Reshaping a minibinder against a Closterium phytocyanin domain

The target is a phytocyanin domain-containing protein from an alga of the Closterium peracerosum-strigosum-littorale complex, and the sequence may cover just one domain. The site combines strand residues, including a tyrosine, an isoleucine and an arginine, with loops that present leucines, aromatic rings and an asparagine.

Target sequence: MSLHRQTLLLCLTALALAAPLTAQAKTYYVGGGLKLTKRGTWSKKNLNPWGVGFQKRWSAPAEIKTGDQLVFIWNTKANVYQYNGGDEGDYDACLKNSERGTMLAPTSLFGRYTYKAEESCVTLFFASTVGCKKGLKFKTSVAC

Starting binder, a helical minibinder of 82 residues: QLSDEELKEELVQVFEAALKEYGVDSYAELREKVGAAGARKAVEKQLRKSKAPGRLAAFVDSLLDDELQPYADSLLEKRRAA

Backbone model:
């Protein structure tokens, strides 16, 4: 074996080992429901989709990383709304203000929306304006 | 153009018709019987007959197989309980 082939083998093995470490984005299903587990069971027994009561047995992560995804799936009337600028007061009061928030997915009786965290060092505030005052909201931070 | 309620009812009917064609009671059973791709084809056949094939297909196609199965069965379970 030439020195070139040993060098190529080491490079290929190093590249293969590095690839998983650089591409591991995590996917969070909001409410934890409507996804099968690894054992082929689905989580509906203990968890809910995006909808009133979604945090009954699920807690939003305190922190996610840039590149992580939040998946919203709903089978009851909902939307996906994000409070801009991180104003916790508007989030706390469930204020629907076109100047302070963005409708990420429109109101519907069924839907799917994926949010990808692209900005570090921020707090994200999510709600459905339909159901926000009944607790259909959560916040999470994106790591620095 | 259908309302959100009409679209949801149409989606429920699509799932019900796919299950009826294969003589099964749940999407989980359909998937076990014909596989994930076969279950999607059964649903797609009924989507083409529906009142909103493009809109419903876009939604169904947006779901991963492991999302679609519990979604369909949750809707069907709520329908039967109603």
């Amino acid at each position: 074996m030439s020195l070139h082939r040993q060098t190529l083998l080491l490079c290929l093995t190093a590249l293969a080992l590095a690839a998983p470490l650089t591409a591991q984005a995590k996917t969070y299903y909001v409410g934890g429901g409507l996804k099968l587990t690894k054992r082929g069971t689905w989580s509906k027994k203990n968890l809910n989709p995006w909808g009133v009561g979604f945090q009954k047995r699920w807690s939003a992560p305190a922190e996610i990383k840039t590149g992580d995804q939040l998946v919203f799936i709903w089978n009851t009337k909902a939307n996906v709304y994000q409070y801009n600028g991180g104003d916790e007061g508007d989030y706390d009061a469930c204020l629907k203000n076109s100047e302070r928030g963005t409708m990420l997915a429109p109101t519907s009786l069924f839907g799917r929306y994926t949010y990808k965290a692209e900005e570090s060092c921020v707090t994200l505030f999510f709600a459905s304006t339909v159901g926000c005052k009944k607790g259909l909201k959560f916040k999470t931070s994106v790591a620095c | 153009q259908l309302s959100d309620e009409e679209l949801k009812e149409e989606l429920v009917q699509v799932f019900e018709a796919a299950l009826k064609e294969y003589g099964v009671d749940s999407y989980a059973e359909l998937r076990e019987k014909v596989g994930a791709a076969g279950a999607r084809k059964a649903v797609e056949k009924q989507l083409r007959k529906s009142k909103a094939p493009g809109r419903l297909a876009a939604f169904v196609d947006s779901l991963l197989d492991d999302e679609l199965q519990p979604y369909a069965d949750s809707l069907l379970e709520k329908r039967r309980a109603a």

All structures and outcomes here are computed, not measured: each change in binding is a prediction drawn from the modelled interface. Each design is compared with the parent, the best design so far.

At the start, binder helices 1 and 4 meet the target's L109 and F110, with helix 4 also reaching G111 and R112. Helix 5 runs past the target's Y29, I73 and N75 and the loop holding L34 and W42.

The first design is Y71→F in helix 5. The binder's tyrosine lies against the target's I73 and N75 and hydrogen-bonds to the backbone of its W74. Predicted binding is much stronger, and this design becomes the parent. The phenylalanine gives up that bond and the I73 contact, keeps N75, and reaches the target's L34 and F110. Binder Q69 leaves the target's L36. A ring without a hydroxyl probably settles more easily among these nonpolar groups, outweighing the lost bond.

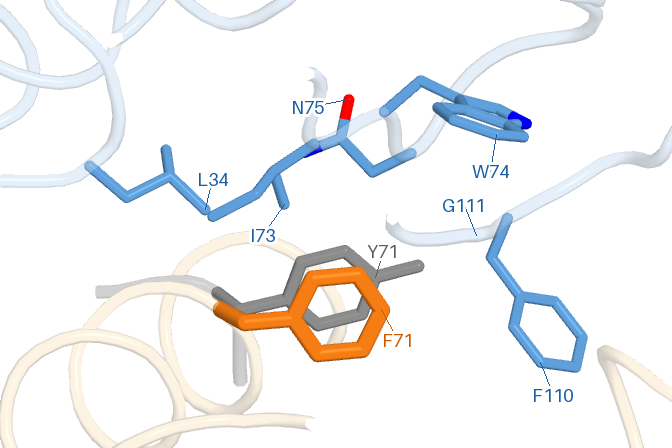
Y71→F, with the old side chain in gray, the new one in orange, and target residues including L34, I73, W74, N75 and F110 in blue. Dashes in these pictures mark polar contacts in a single prediction; the text follows the consensus of the predictions, so the two can differ.

Next is A28→G/P70→G/S74→N. Binder A28, in helix 2, has no lasting target contact. In helix 5, P70 rests on the target's L34 and W42, while S74 touches its L47 and hydrogen-bonds to its N75. The set is predicted to stabilize the complex, and all three swaps carry forward. G28 stays clear of the target and G70 only grazes it. N74 keeps the hydrogen bond and reaches the target's P49, while binder F71 regains the target's I73 and binder L75 meets its N75. The longer amide and the removal of proline may let helix 5 seat better, but this design cannot divide the credit.

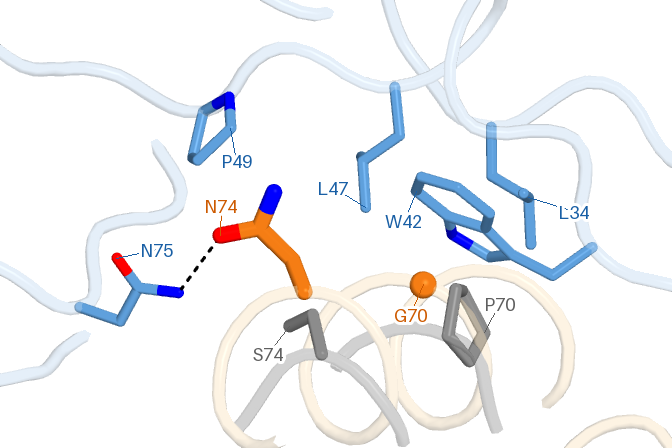
S74→N and P70→G beside target L34, W42, L47, P49 and N75.

E5→I/K8→E/L11→I alters helix 1. Binder E5 touches the target's L109, L11 touches its F110, and K8 lies across both while hydrogen-bonding to the N75 backbone. The design is predicted to bind more weakly. I11 still meets F110, but I5 has no stable contact and E8 only skims L109. Glutamate cannot donate a hydrogen bond as lysine does, which is a plausible cause, though the three swaps are not separated.

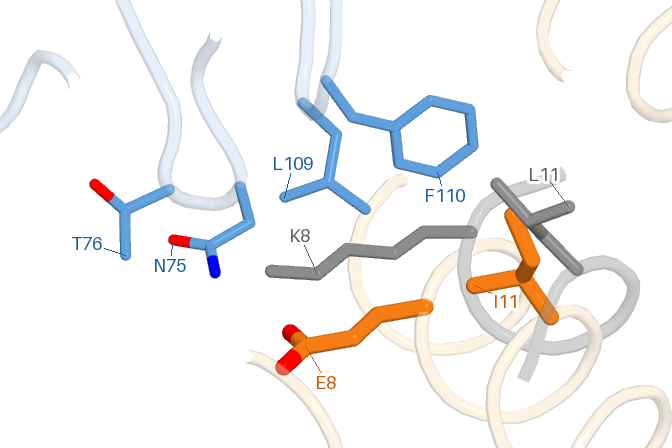
K8→E and L11→I with target N75, T76, L109 and F110.

S62→D changes a helix 4 residue whose backbone hydrogen-bonds to the target's R112. Predicted binding is weaker. The aspartate makes only glancing contact with R112, the bond is gone, and no salt bridge replaces it. An acid near an arginine presumably pays off only when the geometry lets them pair.

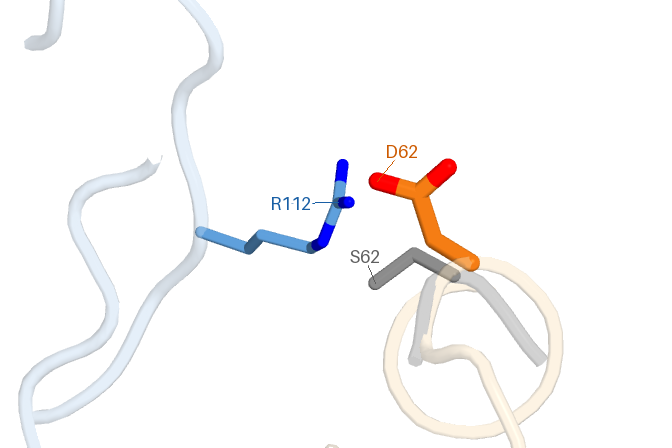
S62→D next to target R112.

V14→A trims a helix 1 residue with no persistent target contact. Predicted binding is essentially unchanged, and the parent stays. The alanine is also out of reach of the target. Binder Q69 picks up the target's L36 while S62 loses its bond to R112, which suggests that this bond is not indispensable.

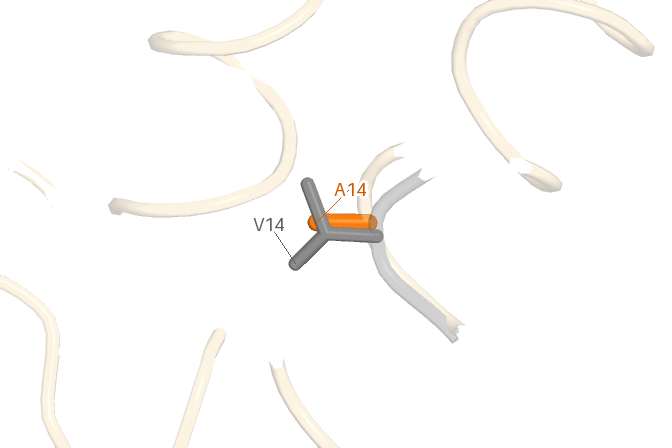
V14→A, with no target residue near enough to draw.

L63→V falls in the loop after helix 4, where the binder's leucine leans on the target's R112. The swap is predicted to destabilize the complex greatly. Valine still touches R112, but binder S62 loses its bond to that arginine and F71 loses the target's I73. The shorter, branched side chain may shift the loop and the helix beyond it, although these modest contact changes do not fully explain so large a drop.

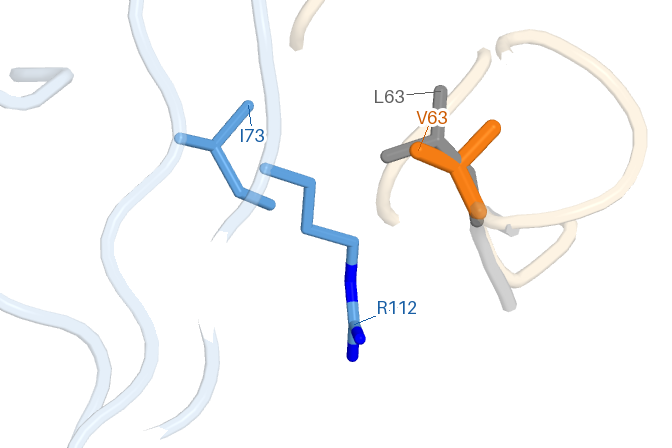
L63→V near target I73 and R112.

K8→Y/S62→Y/L63→Q replaces the binder lysine that meets the target's N75, L109 and F110, along with two residues that touch its R112. Predicted binding is far weaker. The binder cannot be placed reliably, so there are no new contacts to read. Two bulky rings and the loss of a leucine may disturb both patches at once.

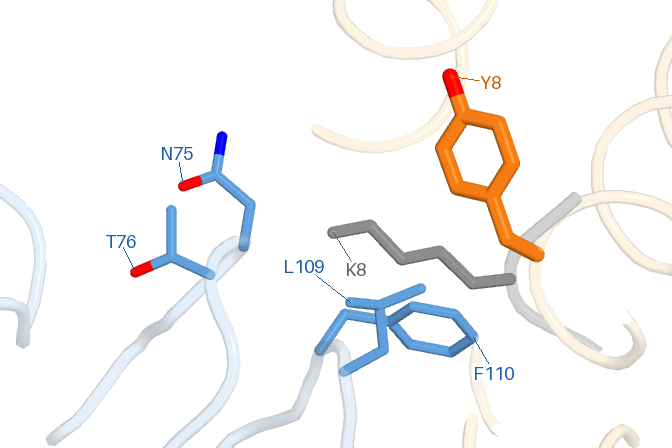
K8→Y with target N75, T76, L109 and F110.

In E5→I/D73→H/L75→E, binder E5 touches the target's L109, D73 has no regular partner, and L75 lies against the target's N75. This design is predicted to bind much more weakly. I5 meets L109, H73 reaches the target's W42, and E75 hydrogen-bonds to N75. However, binder N74 loses both P49 and its own bond to N75, and F71 loses I73. The new contacts seem to come at the expense of the existing fit of helix 5, with no single swap identifiable as the cause.

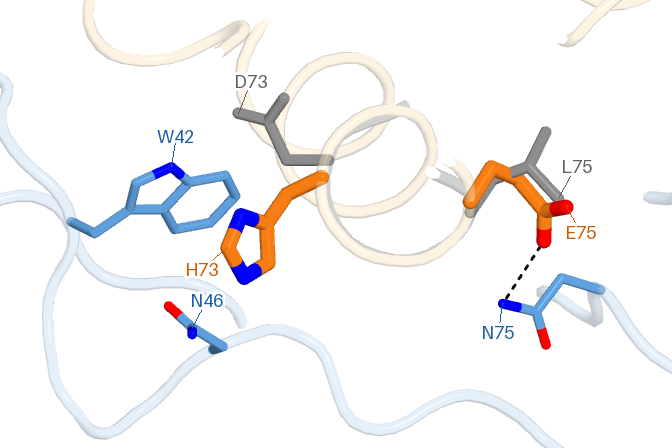
D73→H and L75→E beside target W42, N46 and N75.

L64→A/D66→A/L75→D changes a binder loop leucine that brushes the target's Y29, a helix 5 aspartate that touches its L36, and the leucine against its N75. The predicted complex is much less stable, and its arrangement is too uncertain to interpret. This design and the previous one both put an acid at binder position 75, so a charge may be unwelcome there, but each carries other swaps.

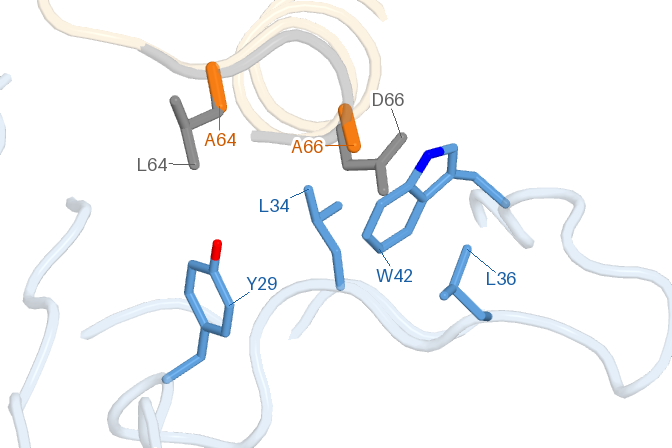
D66→A and L64→A with target Y29, L34, L36 and W42.

L64→V changes only that loop leucine at the fringe of the target's Y29. Predicted binding stays about level, and the parent is retained. Valine has no consistent target contact, while binder L56 comes against the target's F110. The light touch on Y29 appears to contribute little.

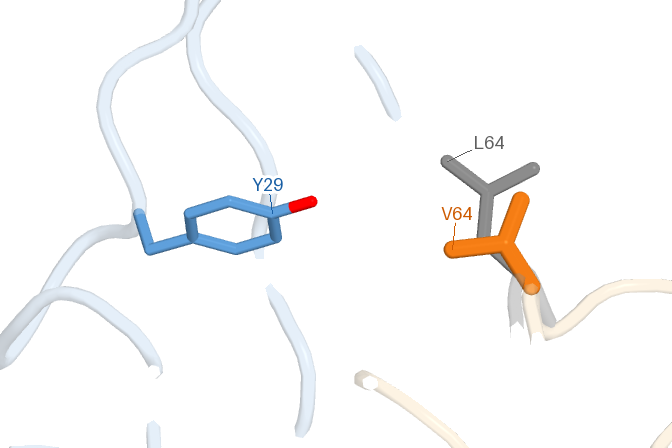
L64→V near target Y29.

F59→H replaces the helix 4 ring that covers the target's F110 and G111. Predicted binding becomes much weaker. Histidine touches the same residues, while binder L63 gains the target's I73 and S62 loses its bond to R112. The likely issue is chemistry: a smaller, polar ring is a poorer partner for a phenylalanine and costs more to shield from water.

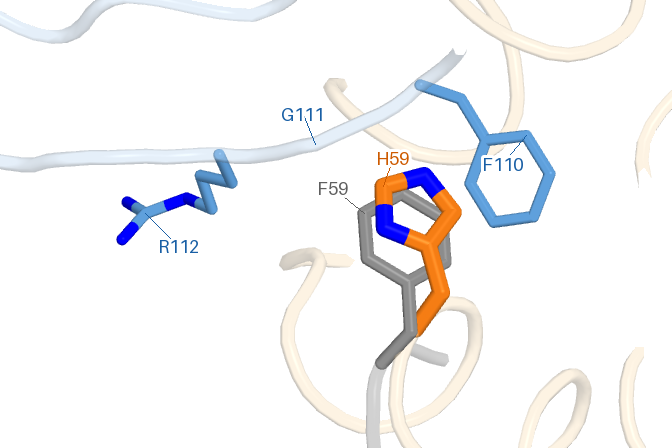
F59→H against target F110, G111 and R112.

L7→I/F59→E/E67→Q spans three binder helices. L7 touches the target's F110, and F59 its F110 and G111. E67 lies along the target's Y29 and I73, hydrogen-bonds to Y29 and forms a salt bridge with R112. The combination is predicted to destabilize the complex severely, and no dependable binding mode emerges. Putting a charge against F110 and neutralizing the partner of R112 could each be costly.

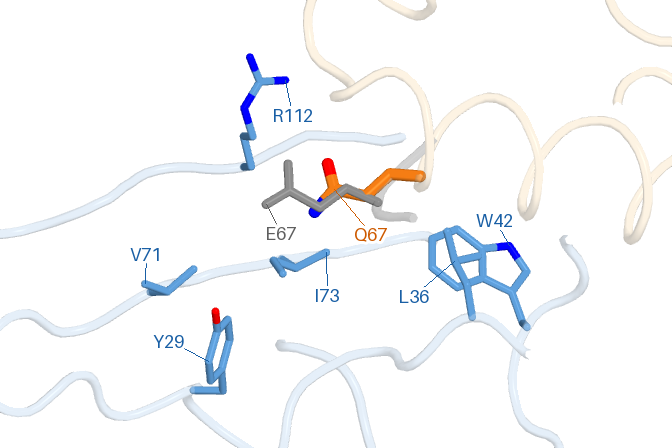
E67→Q among target Y29, V71, I73 and R112.

E67→K changes only the binder glutamate that links the target's Y29 and R112. The design is predicted to bind far more weakly, again without a trustworthy placement. Lysine would bring a positive charge next to the arginine, probably turning attraction into repulsion.

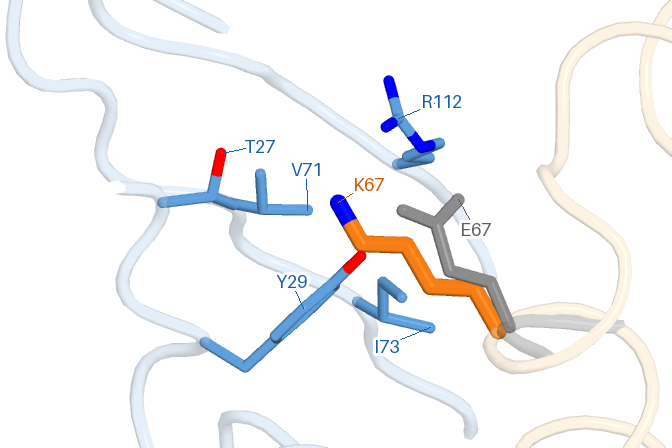
E67→K, laid onto the parent's pose, with target Y29, V71, I73 and R112.

L7→V shortens a helix 1 side chain that rests on the target's F110. Predicted binding is stronger, and this design becomes the parent. Valine keeps the same contact and nothing changes elsewhere, so the contacts do not explain the gain. A compact nonpolar group may simply fit better beside the ring.

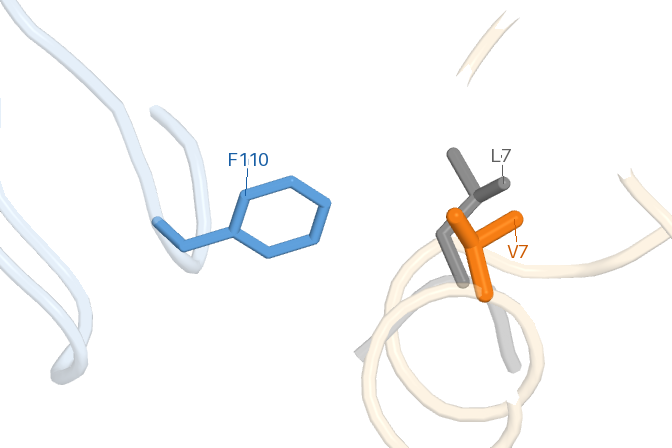
L7→V beside target F110.

N74→S restores the starting residue where the binder's asparagine touches the target's L47 and P49 and hydrogen-bonds to its N75. The swap is predicted to destabilize the complex. Serine keeps the hydrogen bond but reaches neither L47 nor P49. This isolates one of the three swaps adopted together earlier and suggests that asparagine helps through its extra reach.

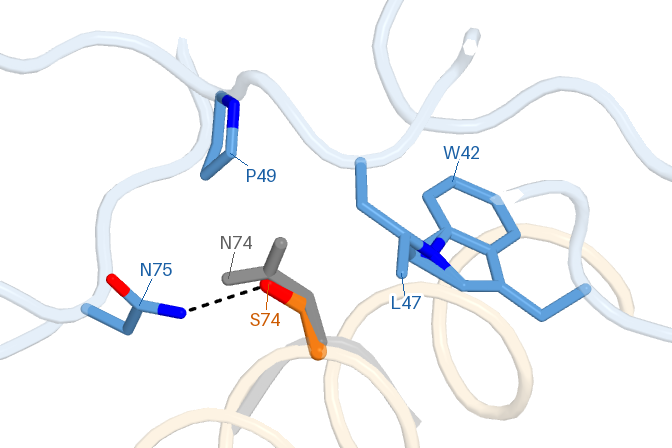
N74→S with target W42, L47, P49 and N75.

E67→V again replaces the binder glutamate that contacts the target's Y29, I73 and R112. Predicted binding is much weaker. Valine touches the target's Y29 and L34, but the hydrogen bond, salt bridge and I73 contact are all lost. Since a neutral residue also fares poorly, repulsion is probably not the whole story for lysine, and the glutamate's own interactions appear to matter.

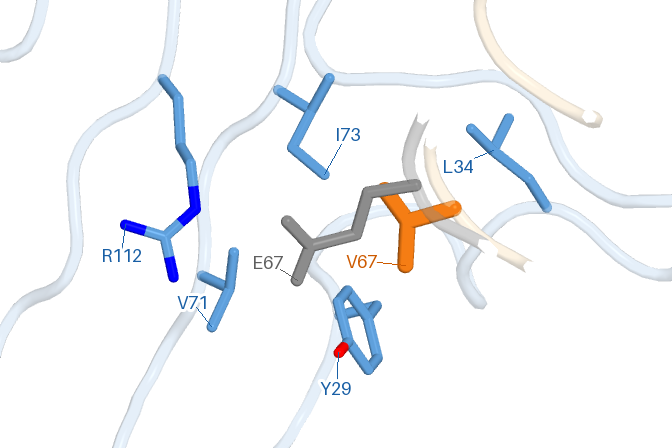
E67→V among target Y29, L34, I73 and R112.

G70→L adds a side chain in helix 5, where the binder's glycine just skirts the target's L34, W42 and L47. The design is predicted to bind more weakly. Leucine makes fuller contact with these residues, and binder N74 gains a hydrogen bond to the L47 backbone, so the contacts alone do not account for the loss. The added bulk may hinder the seating of the helix.

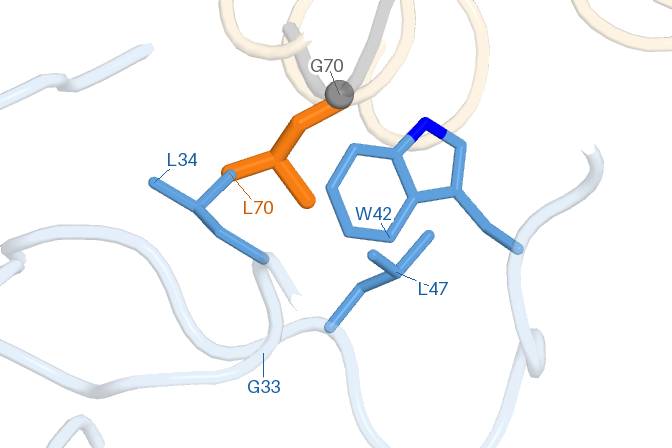
G70→L facing target G33, L34, W42 and L47.

L11→F enlarges a helix 1 residue that lies against the target's F110. The predicted complex is far less stable. The new ring still touches F110, but binder K8 loses the target's L109 and F71 loses its I73. A larger side chain probably crowds the group of residues around F110.

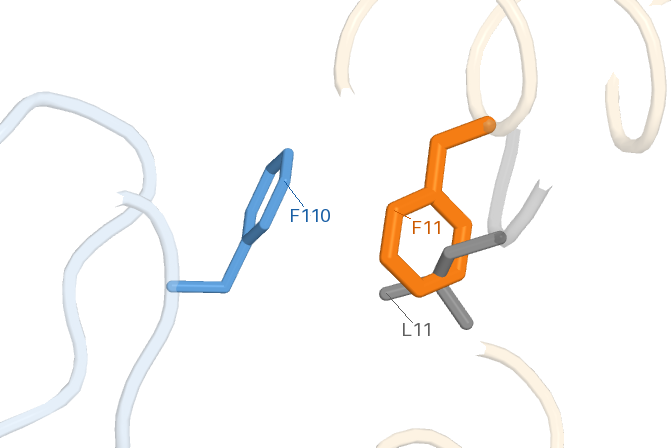
L11→F next to target F110.

The best design overall carries L7→V/A28→G/P70→G/Y71→F/S74→N. It is predicted to bind much more tightly than the starting binder, with a confidently modelled interface.

Final sequence: QLSDEEVKEELVQVFEAALKEYGVDSYGELREKVGAAGARKAVEKQLRKSKAPGRLAAFVDSLLDDELQGFADNLLEKRRAA

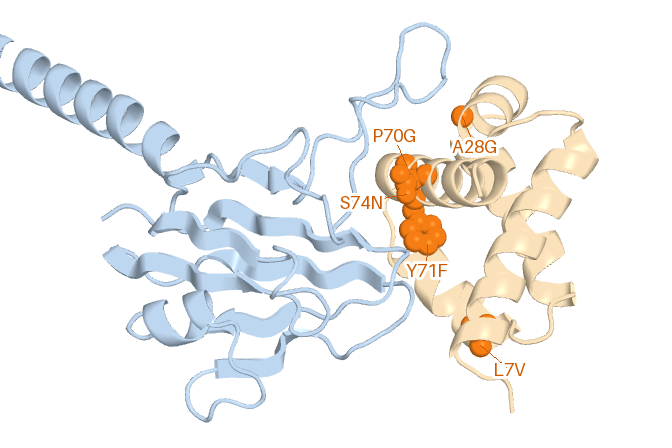
The final complex, with the target in pale blue, the binder in pale orange and the side chains that differ from the start as orange spheres.

The predictions favor a close, nonpolar surround for the target's F110: valine at binder position 7, leucine at 11, and phenylalanine at 59 and 71. They also favor glutamate at 67, paired with the target's R112 and Y29, with leucine at 63 and serine at 62 alongside the arginine. At the target's L47, P49 and N75, asparagine at binder position 74 does better than serine, and glycine at 70 does better than leucine. Binder K8 and L75, both beside the target's N75, look worth keeping, though they were changed only in combination. Positions 14 and 64 tolerate the smaller residues tried.

The predictions disfavor polar groups on the rings at binder positions 59 and 71, extra bulk at 11 or 70, valine at 63, aspartate at 62, and loss of the acid at 67. On this target, additional contacts do not by themselves bring stronger predicted binding.